# Designing a minibinder for the edge of a β-sheet

An exposed β-strand poses a double chemical problem. Its backbone amides and carbonyls need precisely aligned hydrogen-bond partners, while its side chains, some greasy and some polar, need neighbours that suit them. Here the strand belongs to a curlin associated repeat-containing protein from Alkalimonas, and its partner is a 92-residue minibinder. No affinity measurements support what follows; structures and outcomes alike are predictions.

Target sequence: MLTNAKLFLLSALFFSPWLSAELSLPLTSLLERQQMANQVVLEQNGSMNAMLVEQLGQSNVALLQQAGYLNQLVLRQMGVGNRAEIAQAGSLNQVDVLQRGDFNLIQIQQFGGSGFSIQQIGNNAELSVVQY

Starting binder: SNKLPLFIDIKISKKDLDKMLEAILEAIEELADGEELEDIEIEVEDLDENFIEVSLKIPKSKKEKAIKVFEKLVEFAKKNGIDADLSLTILN

Predicted structure:
């Protein structure tokens, strides 16, 4: 079962200089992820940062940044018009966010190397968190 | 509809790629689940002299398996000190 995938991945790595001309345009893949009026903008700088983002519904917006080492971010947006702006800076920051409902806003800045979870369930709720 | 895909994106340092290659291939095999790879799209992009990005486009019907595989890749990278950033995006 791995034979075909292994050969493909190995050949792609071996012919690396030619892959950028043969790929399905990475920008096009990013635009496809913005379908259905949901928008996700992700930026990861550093190493061993991990993100999991799930958007169910319409007009949800996620602006997510990780800068540093071993940061973990889980975001789930379920509904219409929810907005999450989350930035992790430093190391070992962990956050798990659920937005359920419509037109909720959450803004999180995390610096302190600890973890927390937030469930924002409702409509038109606003929350801003800065963790040192 | 299961037409909207899931994306696992791995931005990895070229120096550590050989260390993680088998884990990536095992992830692809697990996602295929004994089937042919026709439903899994693999894209590789040379980002710069130090990094490449491996992107797996996965059918939404395999969401639970994709989450499980993503967690395994994250744990492997942590355990082995792999210079990589990982994301899983699940849309609509």

At the start, binder strand 4 and its tail, A84 to N92, pair with the target backbone from M48 to Q55. Binder helix 2 lies alongside: F70 meets target M51 and L52, V74 meets target A50, K78 meets target L70, and K63 forms a salt bridge with target E54. Each round makes substitutions in the running best, the top-scoring binder so far.

## The binder's outlying strands

Round 1. What does reversing a charge with E43->R do?

Result: The variant is far inferior by the score, so the starting design stays. Binder E43, on strand 2, has no lasting target contact. Arginine only grazes target E22, and the binder shifts position. That shift may matter, but the contacts alone do not explain the loss.

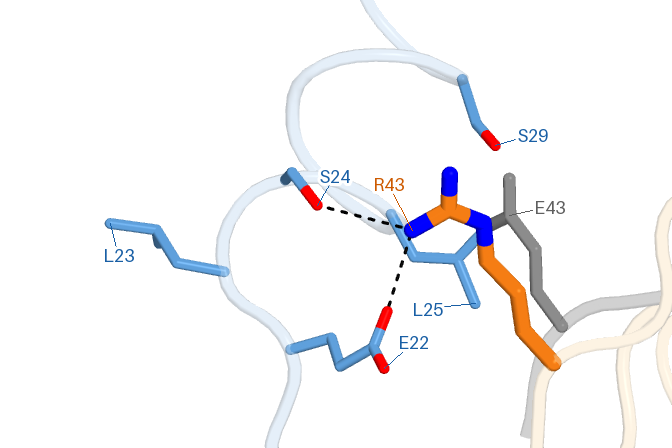
E43->R near target E22, L23 and S24, with the old side chain gray, the new one orange and target residues blue. Here and below, any dashes link polar atoms that lie close in one sampled model; the discussion ignores those that don't recur across predictions.

Round 2. How does F7->K, on strand 1, fare?

Result: It is superior by the score and becomes the running best. Neither phenylalanine nor lysine holds a contact with the target. The binder again moves, so any benefit appears indirect.

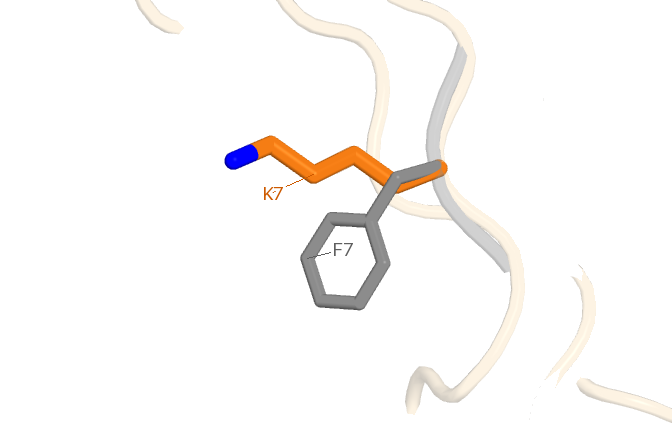
F7->K, with no target residue close enough to draw.

## The pairing strand and the loop before it

Round 3. What follows from L47->K/T89->S/I90->W?

Result: By the score, this is far inferior and is dropped. In the running best, binder I90 pairs with the backbone of target V53 and Q55 and rests against E54. Binder T89 skims target L42 and V53, while binder L47 has no regular contact. The variant cannot be placed reliably. Tryptophan may crowd the paired strands, but its effect is not isolated.

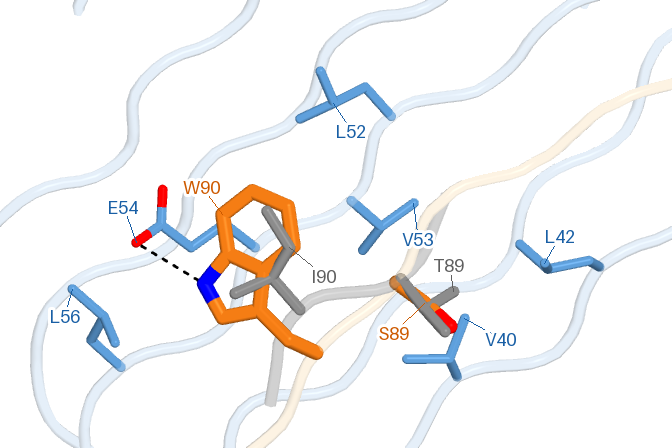
I90->W and T89->S beside target L42, V53 and E54.

Round 4. How about K78->F/A84->Y/L88->V?

Result: This too is far inferior by the score. Beforehand, binder K78 touches target L70, A84 pairs with target M48, and L88 pairs with target M51 and V53 while leaning on L52. No dependable arrangement emerges afterwards. The new aromatic rings may be hard to accommodate, though the substitutions cannot be judged separately.

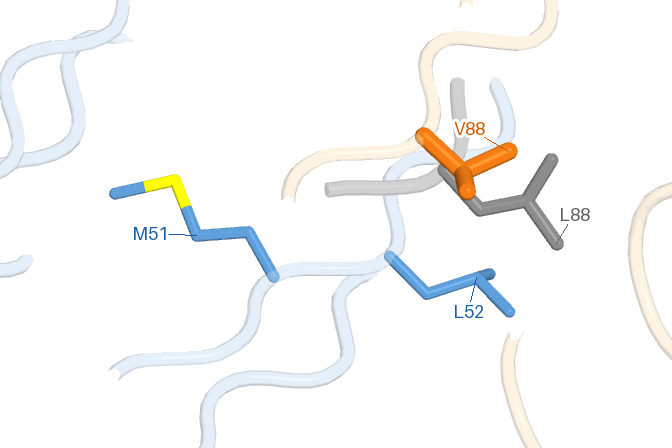
L88->V beside target M51 and L52.

Round 5. What does I82->D/D85->N/L91->T bring?

Result: The score is about level, and the running best stays. Binder I82, in the loop, only brushes target S47 and M48, whereas D82 makes a backbone hydrogen bond to S47. Binder N85 keeps aspartate's bonds to target N49 but reaches the backbone of G46 instead of M48. Binder T91 loosens leucine's contact with target Q55. Gains and losses may cancel.

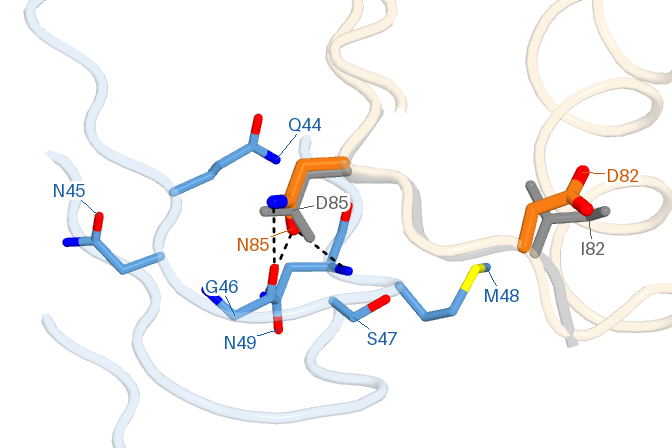
D85->N and I82->D along target Q44 to N49.

Round 6. What happens with D85->Y alone?

Result: Tyrosine is far inferior by the score. Binder D85 nestles against target Q44 and N49, hydrogen-bonding to N49 and to the backbone of M48 and N49. With tyrosine, the binder's placement becomes uncertain. This target loop probably needs a compact hydrogen-bonding partner, which would also explain why asparagine is tolerated.

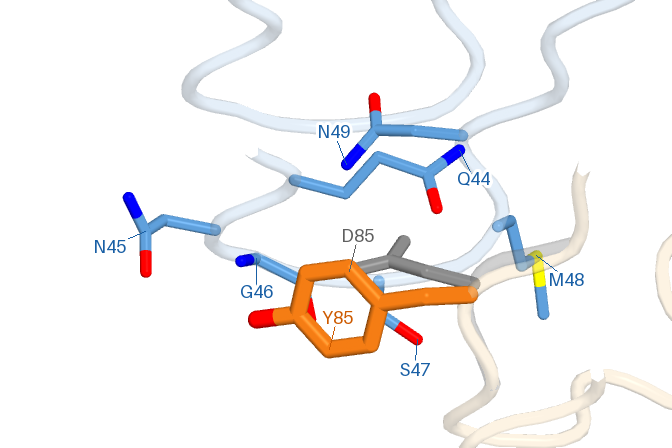
D85->Y near target Q44, M48 and N49.

Round 7. Does the isomer swap L88->I matter?

Result: By the score it is roughly equivalent, and leucine stays. Isoleucine preserves the pairing with target M51 and V53 and the contact with L52, although binder F70 loses its own contact with L52. The position seems to accept another aliphatic shape.

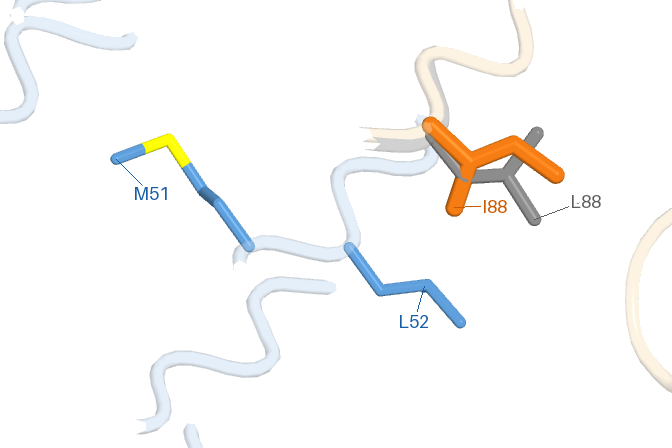
L88->I beside target M51 and L52.

Round 8. What does I82->D do by itself?

Result: Alone, it is far inferior by the score. Aspartate again replaces isoleucine's glancing contacts with a backbone hydrogen bond to target S47. However, binder D83 loses its bond to S47, and D85 its bond to the backbone of target M48. The other substitutions of round 5 evidently compensate, perhaps because D85->N relieves crowding of negative charge among binder positions 82, 83 and 85.

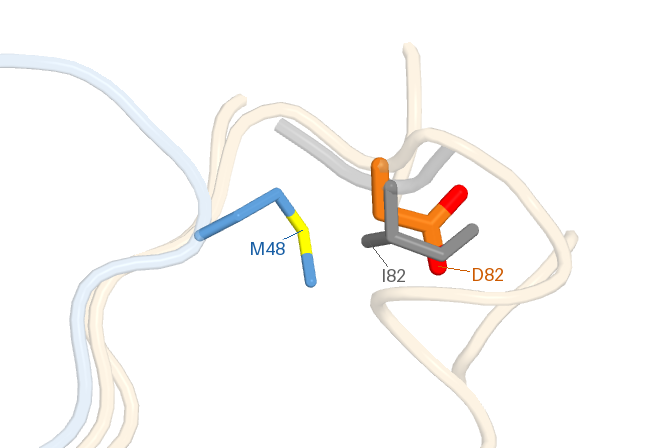
I82->D near target M48.

## Helix 2 and the sheet beside it

Round 9. How does E71->Y, on helix 2, compare?

Result: Tyrosine is superior by the score and joins K7 in the running best. The glutamate has no persistent target contact, while tyrosine lies against target L52. An aromatic ring plausibly covers this nonpolar side chain better than a carboxylate can.

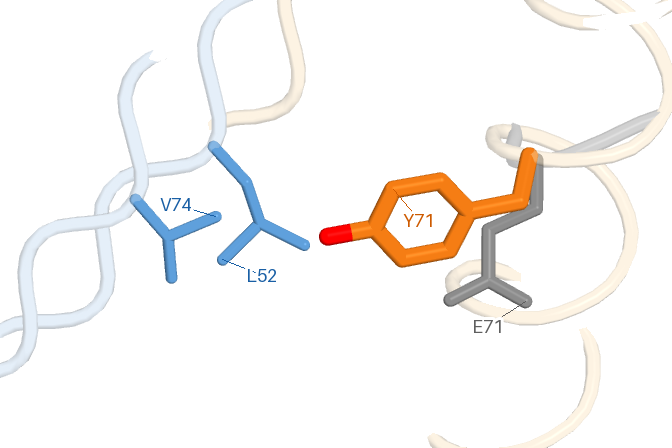
E71->Y with target L52 and V74.

Round 10. What comes of S87->N, on strand 4?

Result: The score hardly moves, so serine remains. Serine already touches target M51; asparagine keeps that contact, reaches target L42 and hydrogen-bonds to Q44. Added contacts need not improve predicted binding, possibly because a polar group must give up water to make them.

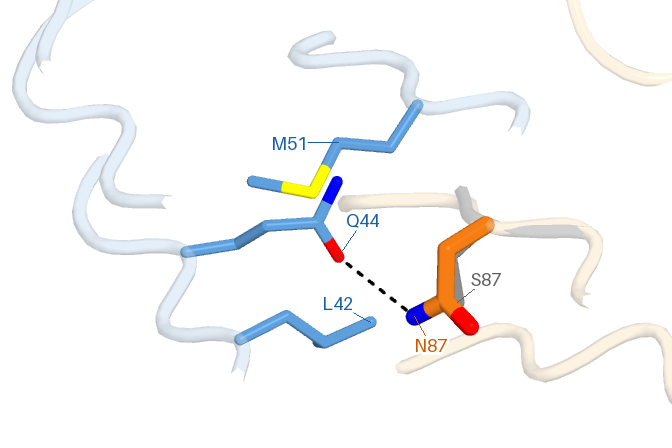
S87->N among target L42, Q44 and M51.

Round 11. Where does K78->T/D83->Q/L88->W lead?

Result: The design is far inferior by the score. These substitutions alter the helix contact with target L70, the loop's hydrogen-bond partner for target S47, and the strand residue against target L52. The modelled complex is too uncertain to show which matters most.

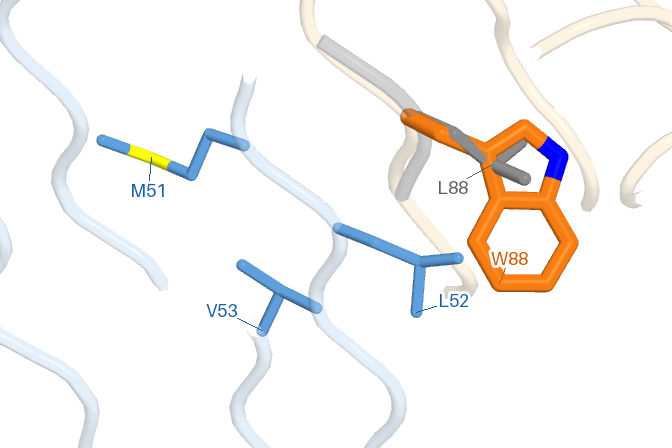
L88->W beside target M51, L52 and V53.

Round 12. What does shortening a loop side chain with I82->V do?

Result: It is about even by the score and is not kept. Valine, like isoleucine, only grazes target S47 and M48, so the missing carbon seems to contribute little.

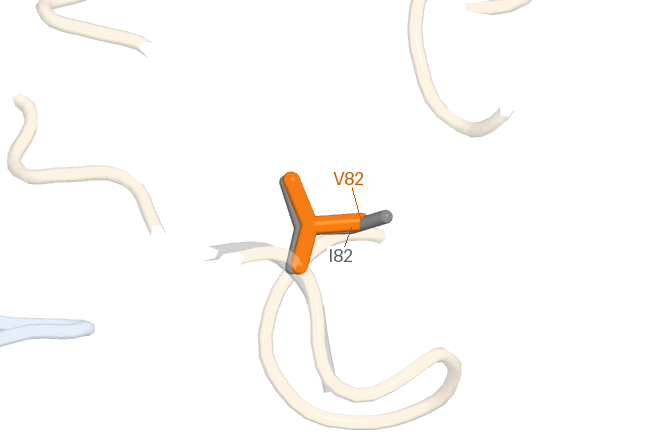
I82->V, with no target residue near enough to show.

Round 13. How does D33->E/I42->V/T89->I perform?

Result: The score is essentially unchanged, and the running best stays. Binder positions 33, in a loop, and 42, on strand 2, have no stable target contact before or after. Isoleucine at 89 settles against target V40 and L42, where threonine merely skims L42 and V53. The greasy match looks sensible but brings no net gain in this combination.

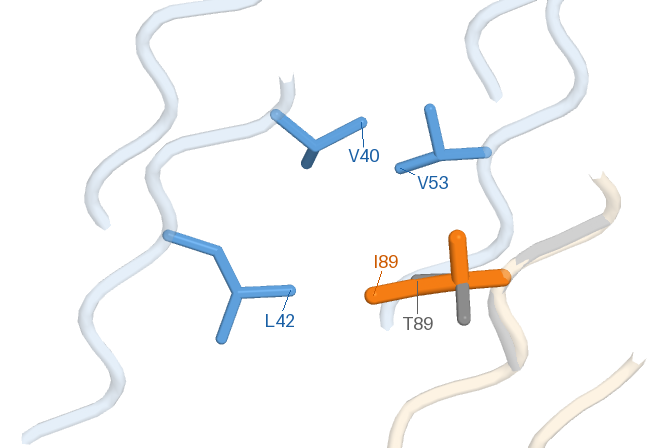
T89->I with target V40, L42 and V53.

Round 14. What is the effect of K11->S/L88->F/I90->L?

Result: The combination proves far inferior by the score. Binder position 11, on strand 1, loses a faint touch with target Q44. Yet F88 and L90 retain the backbone pairing and the contacts with target L52 and E54, while binder T89 and L91 gain packing against target V53 and V40, respectively. These contacts do not account for the drop.

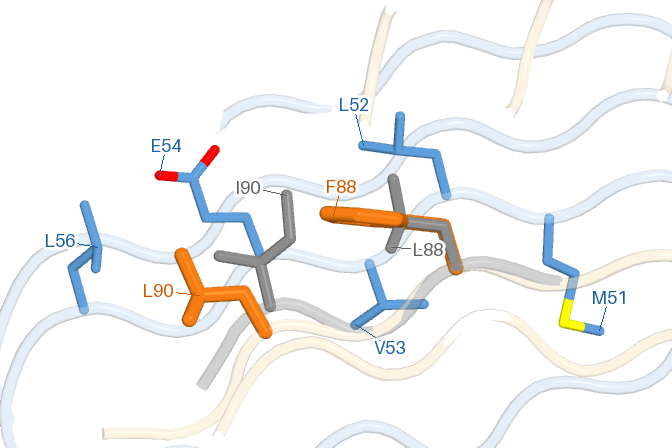
I90->L and L88->F along target M51 to E54.

Round 15. And I82->T/D83->V/D85->L?

Result: By the score, it is far inferior. Binder position 82 stays marginal, but V83 loses aspartate's hydrogen bond to target S47. Binder L85 still sits against target Q44, S47 and N49 and adds N45, yet the bonds to M48 and N49 vanish. Nonpolar packing seems a poor replacement for hydrogen bonding here, though no substitution is isolated.

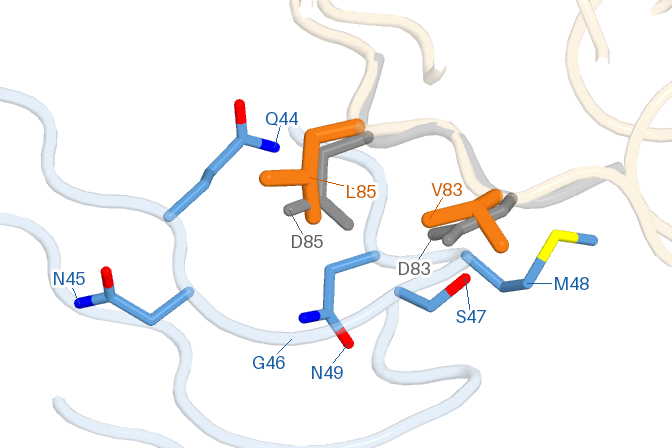
D85->L and D83->V along target Q44 to N49.

Round 16. What happens with K11->Q/Y71->W/L88->W?

Result: The variant is inferior by the score and is set aside. Binder Q11 grazes target Q44 as lysine does. Both tryptophans keep the contact with target L52, W71 extending to target Q72 and V74, and W88 to V53, which binder T89 now also presses against. However, binder N92 loses its backbone pairing with target Q55, suggesting that added bulk pries up the strand's end.

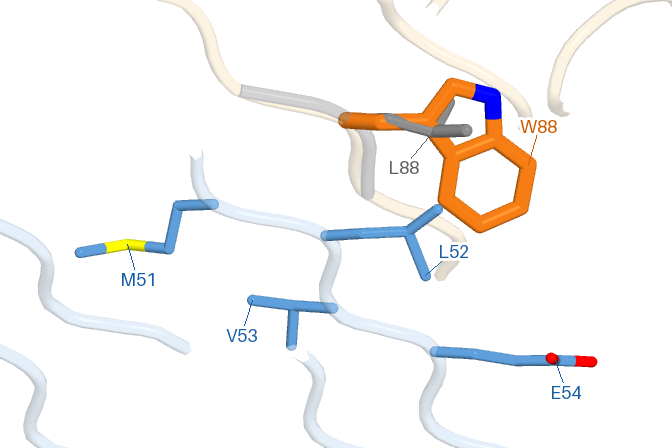
L88->W with target M51 to E54.

Round 17. How does the all-aromatic K78->W/D85->Y/L88->W fare?

Result: It comes out far inferior by the score. The replaced residues engage target L70, the loop around N49, and L52, and the variant has no trustworthy placement. D85->Y is damaging alone in round 6, so it could be enough to explain this.

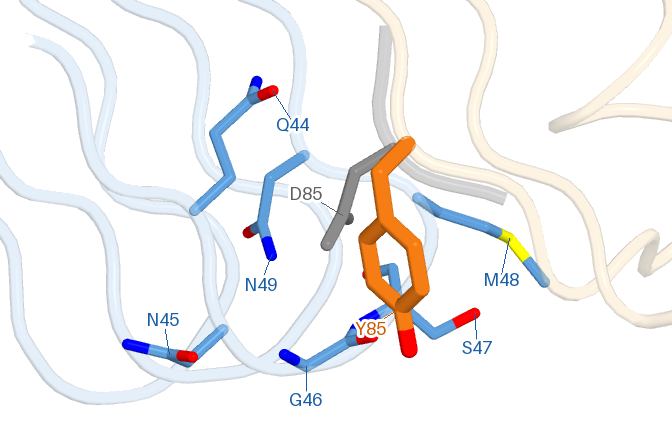
D85->Y facing target Q44 to N49.

Round 18. What does K63->A/F70->W/A77->S, all on helix 2, produce?

Result: A design far inferior by the score. Alanine cannot keep the salt bridge to target E54, tryptophan enlarges the ring that meets target M51 and L52, and serine replaces an alanine that brushes target M48. With the new arrangement unresolved, lost charge pairing and crowding both remain possible causes.

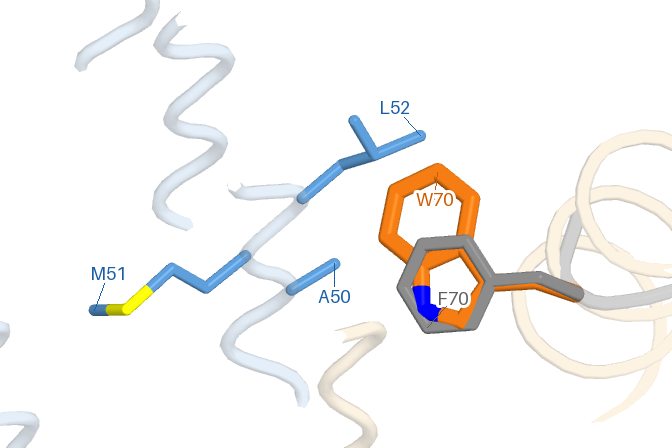
F70->W near target A50, M51 and L52.

Round 19. What follows from L6->I/F51->Y/L88->V?

Result: This set is superior by the score and becomes the running best. Binder positions 6 and 51, on strands 1 and 3, hold no target contact before or after. Binder V88 keeps leucine's pairing with target M51 and V53 and its contact with L52, while binder F70 no longer rests on L52. Valine and isoleucine favor β-strands and might steady the binder's sheet, but the contacts do not explain the gain, and no single substitution earns the credit.

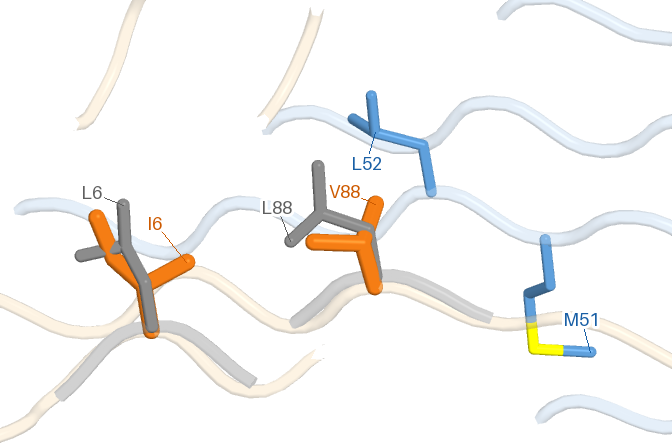
L88->V and L6->I, with target M51 and L52.

## The whole interface

The overall best design carries L6->I/F7->K/F51->Y/E71->Y/L88->V. It is far superior to the start by the score, and its interface is predicted with confidence.

Final binder: SNKLPIKIDIKISKKDLDKMLEAILEAIEELADGEELEDIEIEVEDLDENYIEVSLKIPKSKKEKAIKVFYKLVEFAKKNGIDADLSVTILN

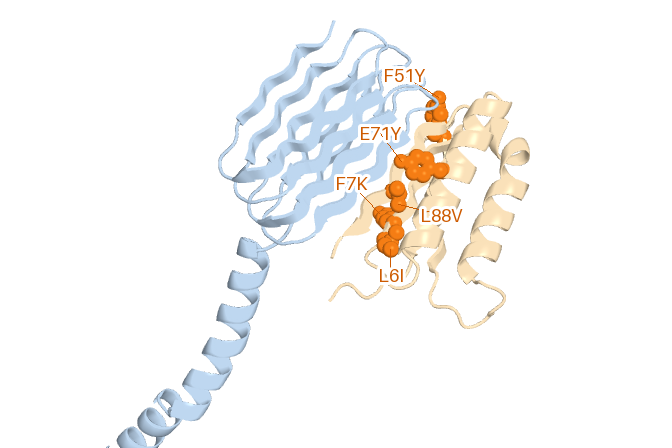
The final complex, with the target pale blue, the binder pale orange and side chains that differ from the start as orange spheres.

The predictions favor a binder strand that extends the target's sheet, with binder A84, L86, V88, I90 and N92 pairing along target M48 to Q55. Binder position 88 suits a modest aliphatic side chain: valine, leucine or isoleucine. Every variant with an aromatic residue there, or without isoleucine at 90, scores lower, although all carry other substitutions too.

At the target loop around S47 and N49, the predictions favor small hydrogen-bonding groups, as in binder D83 and D85. Avoid tyrosine at 85, stripping the polar groups from this stretch, or adding aspartate at 82 while both existing aspartates remain.

On helix 2, binder Y71 against target L52 is the clearest gain tied to a contact. The favored design also keeps binder K63 opposite target E54, K78 against target L70, and nonpolar I67, F70 and V74 over target A50 to L52. Away from the interface, binder K7 helps for reasons the contacts do not reveal. Overall, predicted binding favors intact backbone pairing and well-matched side chains over simply adding bulk or contacts.